# Fitting a minibinder to an NlpE-like protein

A phenylalanine sits in a loop of the NlpE-like protein from Gillisia, offering an aromatic ring to anything that docks there. Nearby strands mix oily isoleucines with acidic glutamates. This surface is our target, and we begin with a helical minibinder of 94 residues.

Target sequence: MKIKLLFLCSLFFMASFCERNELPKNKNSLENETYVFLYFKSEKECLDAQPSDFFINCHSEISFLENGIAEIILTDIIWRGEYSIVKKNILVTFDDNIELPEETLVFQIINSNQIKRLDDNTIWNKMTGDSIWD

Starting binder: GLSREEKRIFLKLFYRIVREMRDMGVSGRKPSEAFREYKDRLLSAESDEEYVEVWREFLEEYVKPFFESEELFEEFFERLKEPLREAYRALKAQ

Predicted complex (target, then binder):
């Protein structure tokens, strides 16, 4: 009984320790952030480019969500994928994204506010408020 | 044609729609190309209630099909109502 009780307390402590040490798997500086690539140098230029009876995009965006989920909007379609971080690279894999020639995009983390899409060298900026132009 | 501010208001709404879908875990398509079918009704609305109703019809036709249930679409649309009313007031201030 004493040995079983000590072993049970040890297992209980280990289980509690494991649960406390199981941080959210995907909690990181990207989680719940959106990064944008602007097609125009300014809001004015994008608005001036708009057709009279439909709308074209001013930007693309990628959002990094909880649980390693990423969502990208290159044009009009939401593409859902998974991401992981290896050193300073963000590997994003999409199962069925027909807008991309490959299933995987790689972004390089440049600094706290910028990531670089490696296949086309575009710089994507962290969205810090309600406006993509700030 | 639309003024620059009117264009900005609609563009913000279309991106807001997609972001709300994403936040609810719904994949779909931004309906900005279908705007031409609803443009005249949206611009001629005489109250924020009418404006919201026209937007409901628009989103029911082009966005609701991406939702797994009518209940989920209703939750999505409820999140948009006040943004839509704010946009209507901004459009009428033009």
């Amino acid at each position: 009984m004493k040995i079983k009780l000590l072993f049970l307390c040890s297992l209980f402590f280990m289980a509690s320790f494991c649960e406390r040490n199981e941080l959210p798997k995907n909690k990181n500086s990207l989680e719940n952030e959106t990064y944008v690539f602007l097609y125009f140098k300014s809001e004015k230029e994008c608005l001036d480019a708009q057709p009279s009876d439909f709308f074209i995009n001013c930007h693309s965006e990628i959002s990094f969500l909880e649980n390693g989920i990423a969502e990208i909007i290159l044009t009009d379609i939401i593409w859902r994928g998974e991401y992981s971080i290896v050193k300073k690279n963000i590997l994003v894999t999409f199962d069925d994204n027909i807008e991309l020639p490959e299933e995987t995009l790689v972004f390089q983390i440049i600094n706290s506010n910028q990531i670089k899409r490696l296949d086309d060298n575009t710089i994507w900026n962290k969205m810090t408020g309600d406006s993509i132009w700030d | 044609g639309l003024s620059r501010e009117e264009k900005r208001i609609f563009l913000k709404l279309f991106y807001r729609i997609v972001r709300e879908m994403r936040d609810m875990g719904v994949s779909g398509r931004k309906p900005s190309e279908a705007f031409r079918e609803y443009k005249d009704r949206l611009l001629s609305a005489e109250s924020d209630e009418e404006y919201v109703e026209v937007w409901r019809e628009f989103l029911e036709e082009y966005v609701k099909p991406f939702f797994e249930s009518e209940e989920l679409f209703e939750e999505f649309f409820e999140r948009l109502k006040e943004p839509l009313r704010e946009a209507y007031r901004a459009l009428k201030a033009q």

All structures and binding effects here are computed predictions, with no experimental measurements behind them. Each round mutates the baseline, meaning the best binder so far. Target residues are always identified as such, and all others belong to the binder.

## Round 1: Y15L

Y15L, in the first helix, is predicted to strengthen binding. The tyrosine hydrogen-bonds to target N57 and H59, whereas leucine simply rests against that histidine. Elsewhere, M21 meets target I78 and S27 bonds to the backbone of target R80, while K30 loses its salt bridge to target D76. The smaller side chain may let the binder settle more comfortably. Y15L joins the baseline.

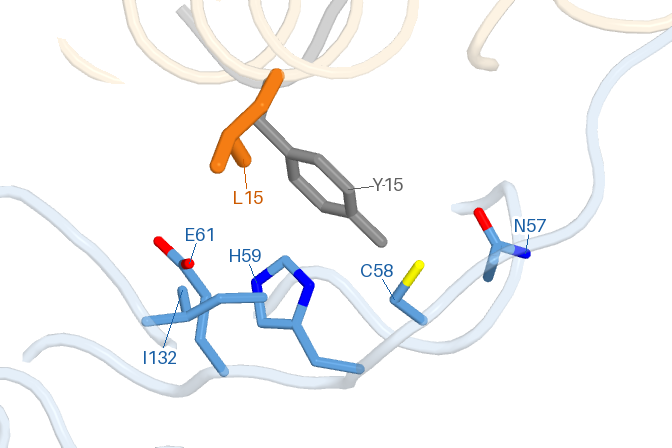
Y15L, with the old side chain in gray, the new one in orange, and target residues including N57 and H59 in blue. Only one of the repeated predictions is pictured each time, with dashes for its possible hydrogen bonds; the text counts only contacts that most of the models share.

## Round 2: R36I

With R36I in the second helix, predicted binding is weaker. Arginine lies against target D53 and F54, making both a salt bridge and a backbone hydrogen bond with the aspartate. Isoleucine only touches the aspartate, and the recently gained M21 and S27 contacts disappear. Losing the charge pair is one plausible cost. R36 stays.

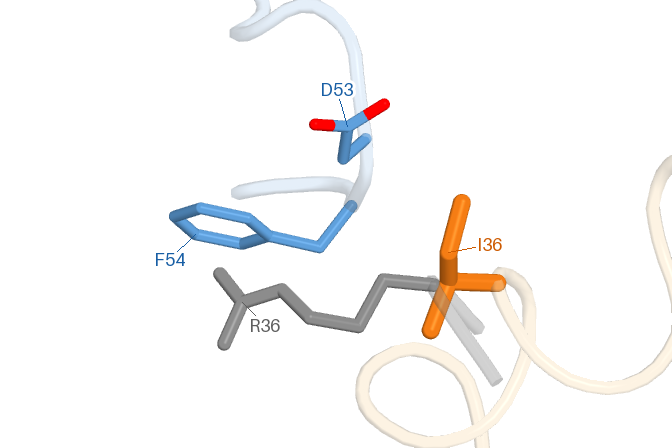
R36I beside target D53 and F54.

## Round 3: L11F

L11F makes predicted binding much weaker. This first-helix leucine nestles against target Q50 and the loop phenylalanine, target F55. The mutant cannot be placed reliably on the target, so its contacts are unknown, though the ring may be too bulky for the space. The baseline keeps L11.

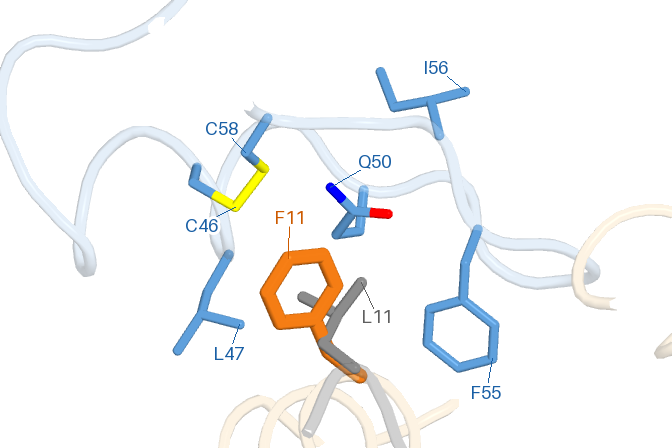
L11F among target L47, Q50, F55 and I56.

## Round 4: R4S and R19Y

Together, the first-helix mutations R4S and R19Y are predicted to strengthen binding. Serine gives up a salt bridge to target D48 and only grazes target L47, but it also removes a positive charge from beside target K44. Tyrosine trades a salt bridge with target E61 for a hydrogen bond, laying its ring against that glutamate and target I73.

Meanwhile, S32 gains a hydrogen bond to target D76, and R22 loses its bond to target S63. This round cannot divide the credit, and both mutations carry forward.

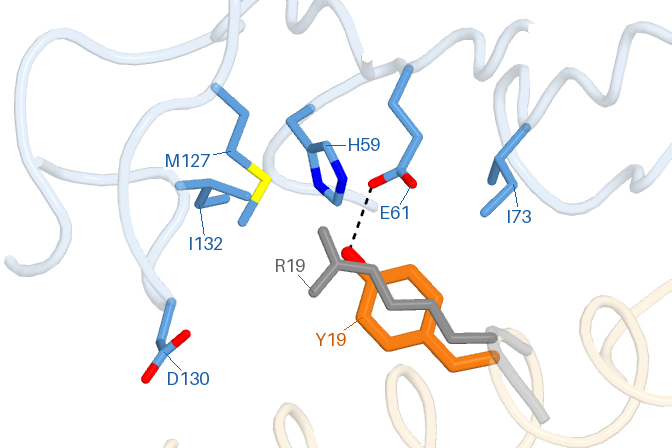
R19Y with target H59, E61 and I73.

## Round 5: Y19R

Reverting with Y19R weakens predicted binding. The salt bridge to target E61 returns, the contact with target I73 goes, and the changes at S32 and R22 reverse. Because S4 is still present, this isolates a benefit from tyrosine, probably its ability to serve polar and oily neighbors at once. Y19 remains.

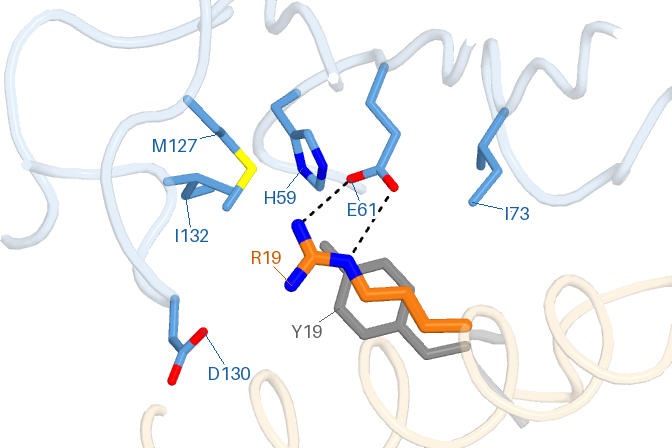
Y19R near target H59, E61 and I73.

## Round 6: K30V

Predicted binding is stronger with K30V, in the loop after the first helix. Valine preserves the backbone hydrogen bond to target D76, while shedding lysine's packing there and its hydrogen bond to target N57. R22 now reaches target I78, and S32 switches its bond from target D76 to the backbone of target F55. Valine favors extended backbones, which may steady this loop. K30V is adopted.

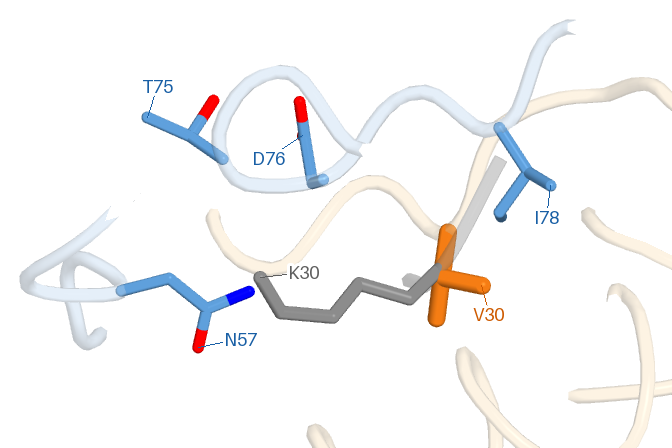
K30V alongside target N57, T75 and D76.

## Round 7: R29L

Next door, R29L is predicted to weaken binding. Arginine forms a salt bridge with target D76 and also lies against target I77. Leucine still touches the aspartate but loses the rest, suggesting that this spot rewards a long, positive side chain. The baseline is unchanged.

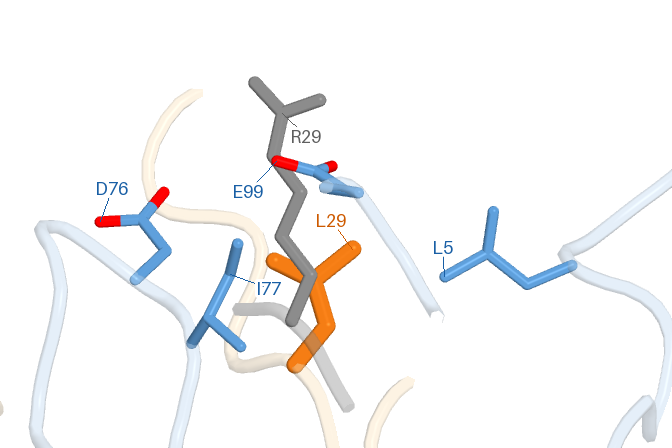
R29L with target D76, I77 and E99.

## Round 8: R22S

R22S, in the first helix, leaves predicted binding far weaker. Arginine pairs with the charge of target E61 and stretches along target E71 and I78. Serine manages only a hydrogen bond to target E71, and new contacts between K7 and target L47 apparently cannot make up for the lost reach and charge. R22 is retained.

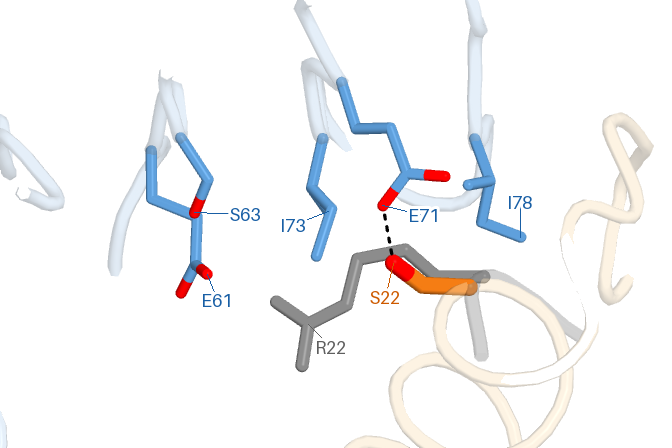
R22S facing target E61, E71 and I78.

## Round 9: F66Y

F66Y, in the third helix, leaves predicted binding about the same. Phenylalanine leans on target E99, while tyrosine just brushes it, and the added hydroxyl seems to find no useful partner. The baseline keeps F66.

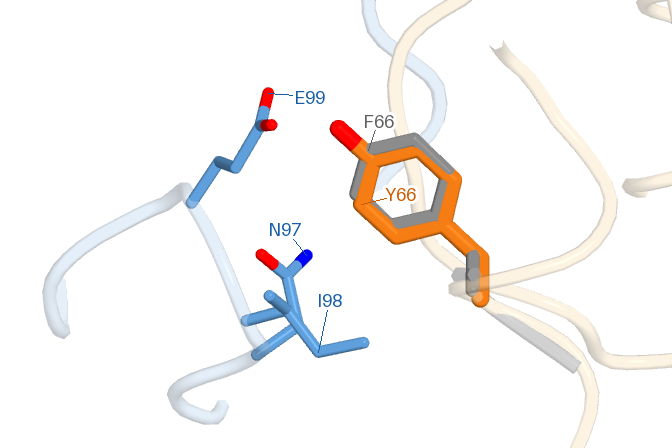
F66Y near target N97, I98 and E99.

## Round 10: V18R and G28I

Combining V18R and G28I is predicted to weaken binding greatly. In the baseline, first-helix V18 touches target I73 and I78, and loop residue G28 pairs its backbone with that of target I78. The mutant has no trustworthy docked arrangement. A charge on an oily patch could be responsible, as could bulk in place of glycine. Neither mutation is kept.

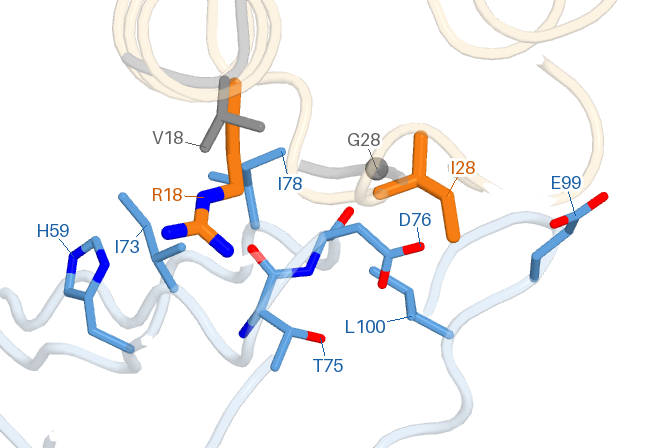
V18R and G28I laid onto the earlier design's pose, near target I73, D76 and I78.

## Round 11: F35L

Predicted binding is weaker after F35L, in the second helix. Phenylalanine contacts target F54 and F55, but leucine reaches only the latter. The broad ring probably suits this aromatic stretch better, and F35 stays.

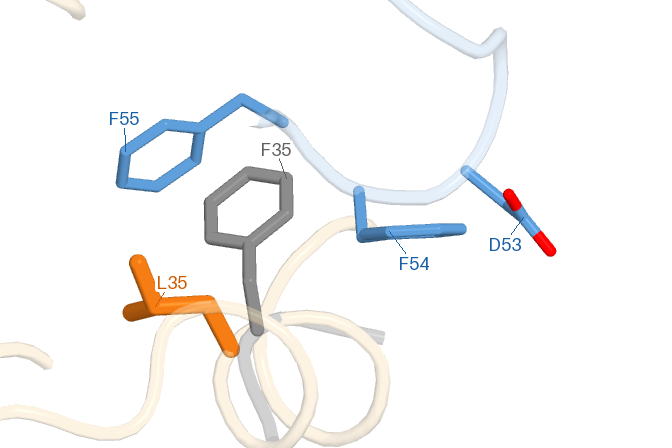
F35L beside target D53, F54 and F55.

## Round 12: R36A

R36A is predicted to weaken binding. Alanine keeps the backbone bond and packing with target D53, but loses the salt bridge and the contact with target F54. K39 picks up a salt bridge to target D53 and K7 meets target L47, without rescuing the result. Taken with round 2, this points to the arginine side chain itself, which remains in the baseline.

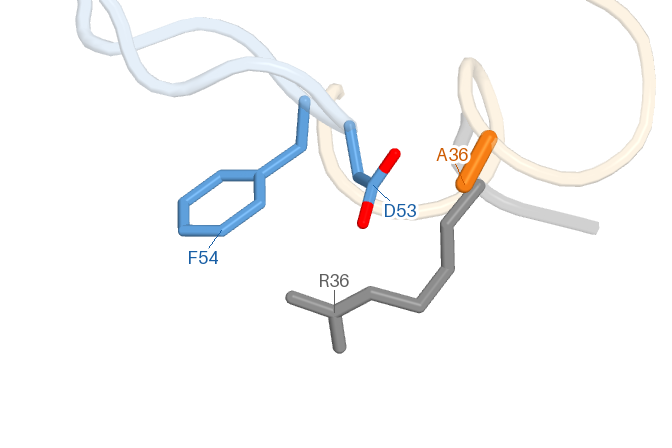
R36A next to target D53 and F54.

## Round 13: R22H

With R22H, predicted binding is much weaker. Histidine still touches target E71 and I78 and hydrogen-bonds to the former, but the salt bridge to target E61 is gone. The binder shifts, gaining contacts through K7 and Y19 while losing others through V18, M21 and S27. Serine also lost that salt bridge, making it a likely anchor. R22 stays.

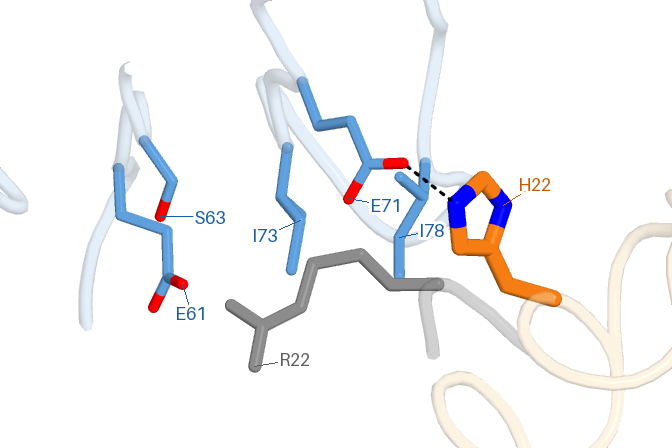
R22H among target E61, E71, I73 and I78.

## Round 14: V18L

V18L strengthens predicted binding. Leucine holds valine's contacts with target I73 and I78 and extends to target D76 and I77, while K7 gains a hydrogen bond to the backbone of target L47. The extra carbon appears to fill spare room on a largely hydrophobic patch. V18L enters the baseline.

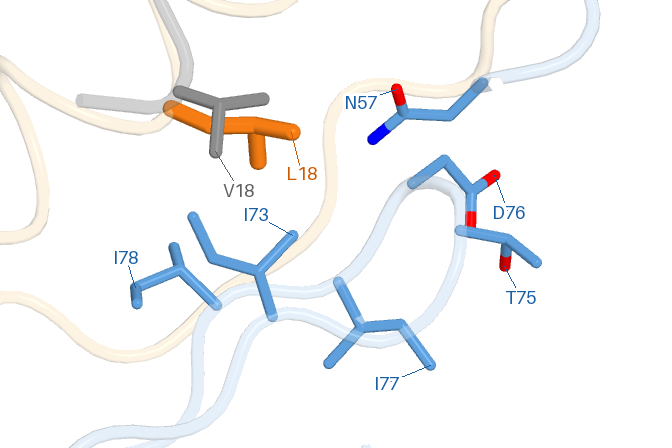
V18L with target I73, D76, I77 and I78.

## Round 15: S32T and F66Y

Pairing S32T with F66Y leaves predicted binding essentially unchanged. In the second helix, threonine touches target F55 and bonds to its backbone just as serine does. Either ring at position 66 rests on target E99. Neither mutation carries forward.

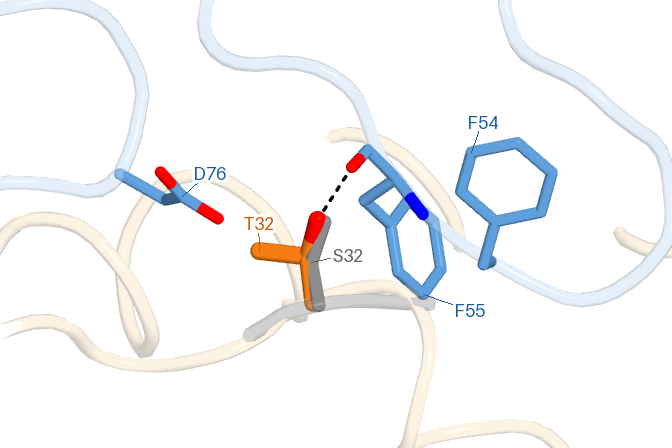
S32T near target F54, F55 and D76.

## Round 16: R8A and Y19K

R8A and Y19K together are predicted to weaken binding. In the first helix, alanine still touches target L47 but loses arginine's salt bridge and packing with target E43. Lysine forms a salt bridge to target E61 and reaches target I73, but lacks tyrosine's packing against the glutamate. Either loss could matter, and both mutations are dropped.

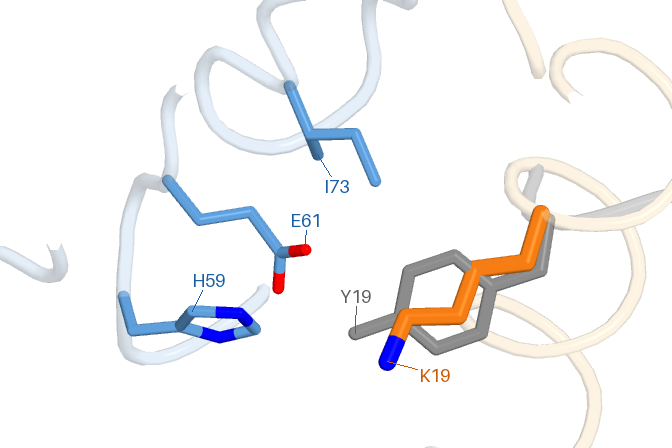
Y19K beside target H59, E61 and I73.

## The resulting binder

The best design is the baseline from round 14, carrying R4S, Y15L, V18L, R19Y and K30V. Its predicted binding is far stronger than the starting binder's, and its interface is modelled with confidence.

Final binder: GLSSEEKRIFLKLFLRILYEMRDMGVSGRVPSEAFREYKDRLLSAESDEEYVEVWREFLEEYVKPFFESEELFEEFFERLKEPLREAYRALKAQ

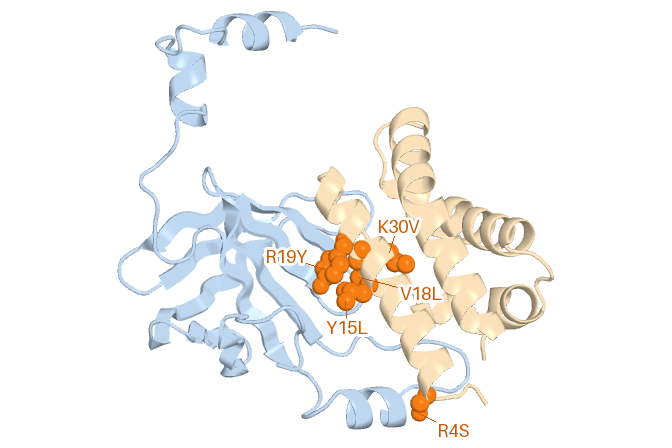
The final complex, with the target in pale blue, the binder in pale orange, and side chains that differ from the start as orange spheres.

## What this target wants

The predictions favor hydrophobic side chains of well-matched size. Around target F55, that means leucine at binder position 11 and phenylalanine at 35. Along the strands, it means leucine at 15 against target H59, leucine at 18 over target I73 and I78, and tyrosine at 19 spanning target E61 and I73. The binder's loop makes backbone bonds through G28 and V30, with valine preferred to lysine at 30.

They also favor arginines facing the target's acids: above all R22 for target E61, then R29 for target D76 and R36 for target D53. The changes to avoid are replacing those arginines, putting a bulky ring at 11, trimming the ring at 35, and combining a charge at 18 with a large residue at 28.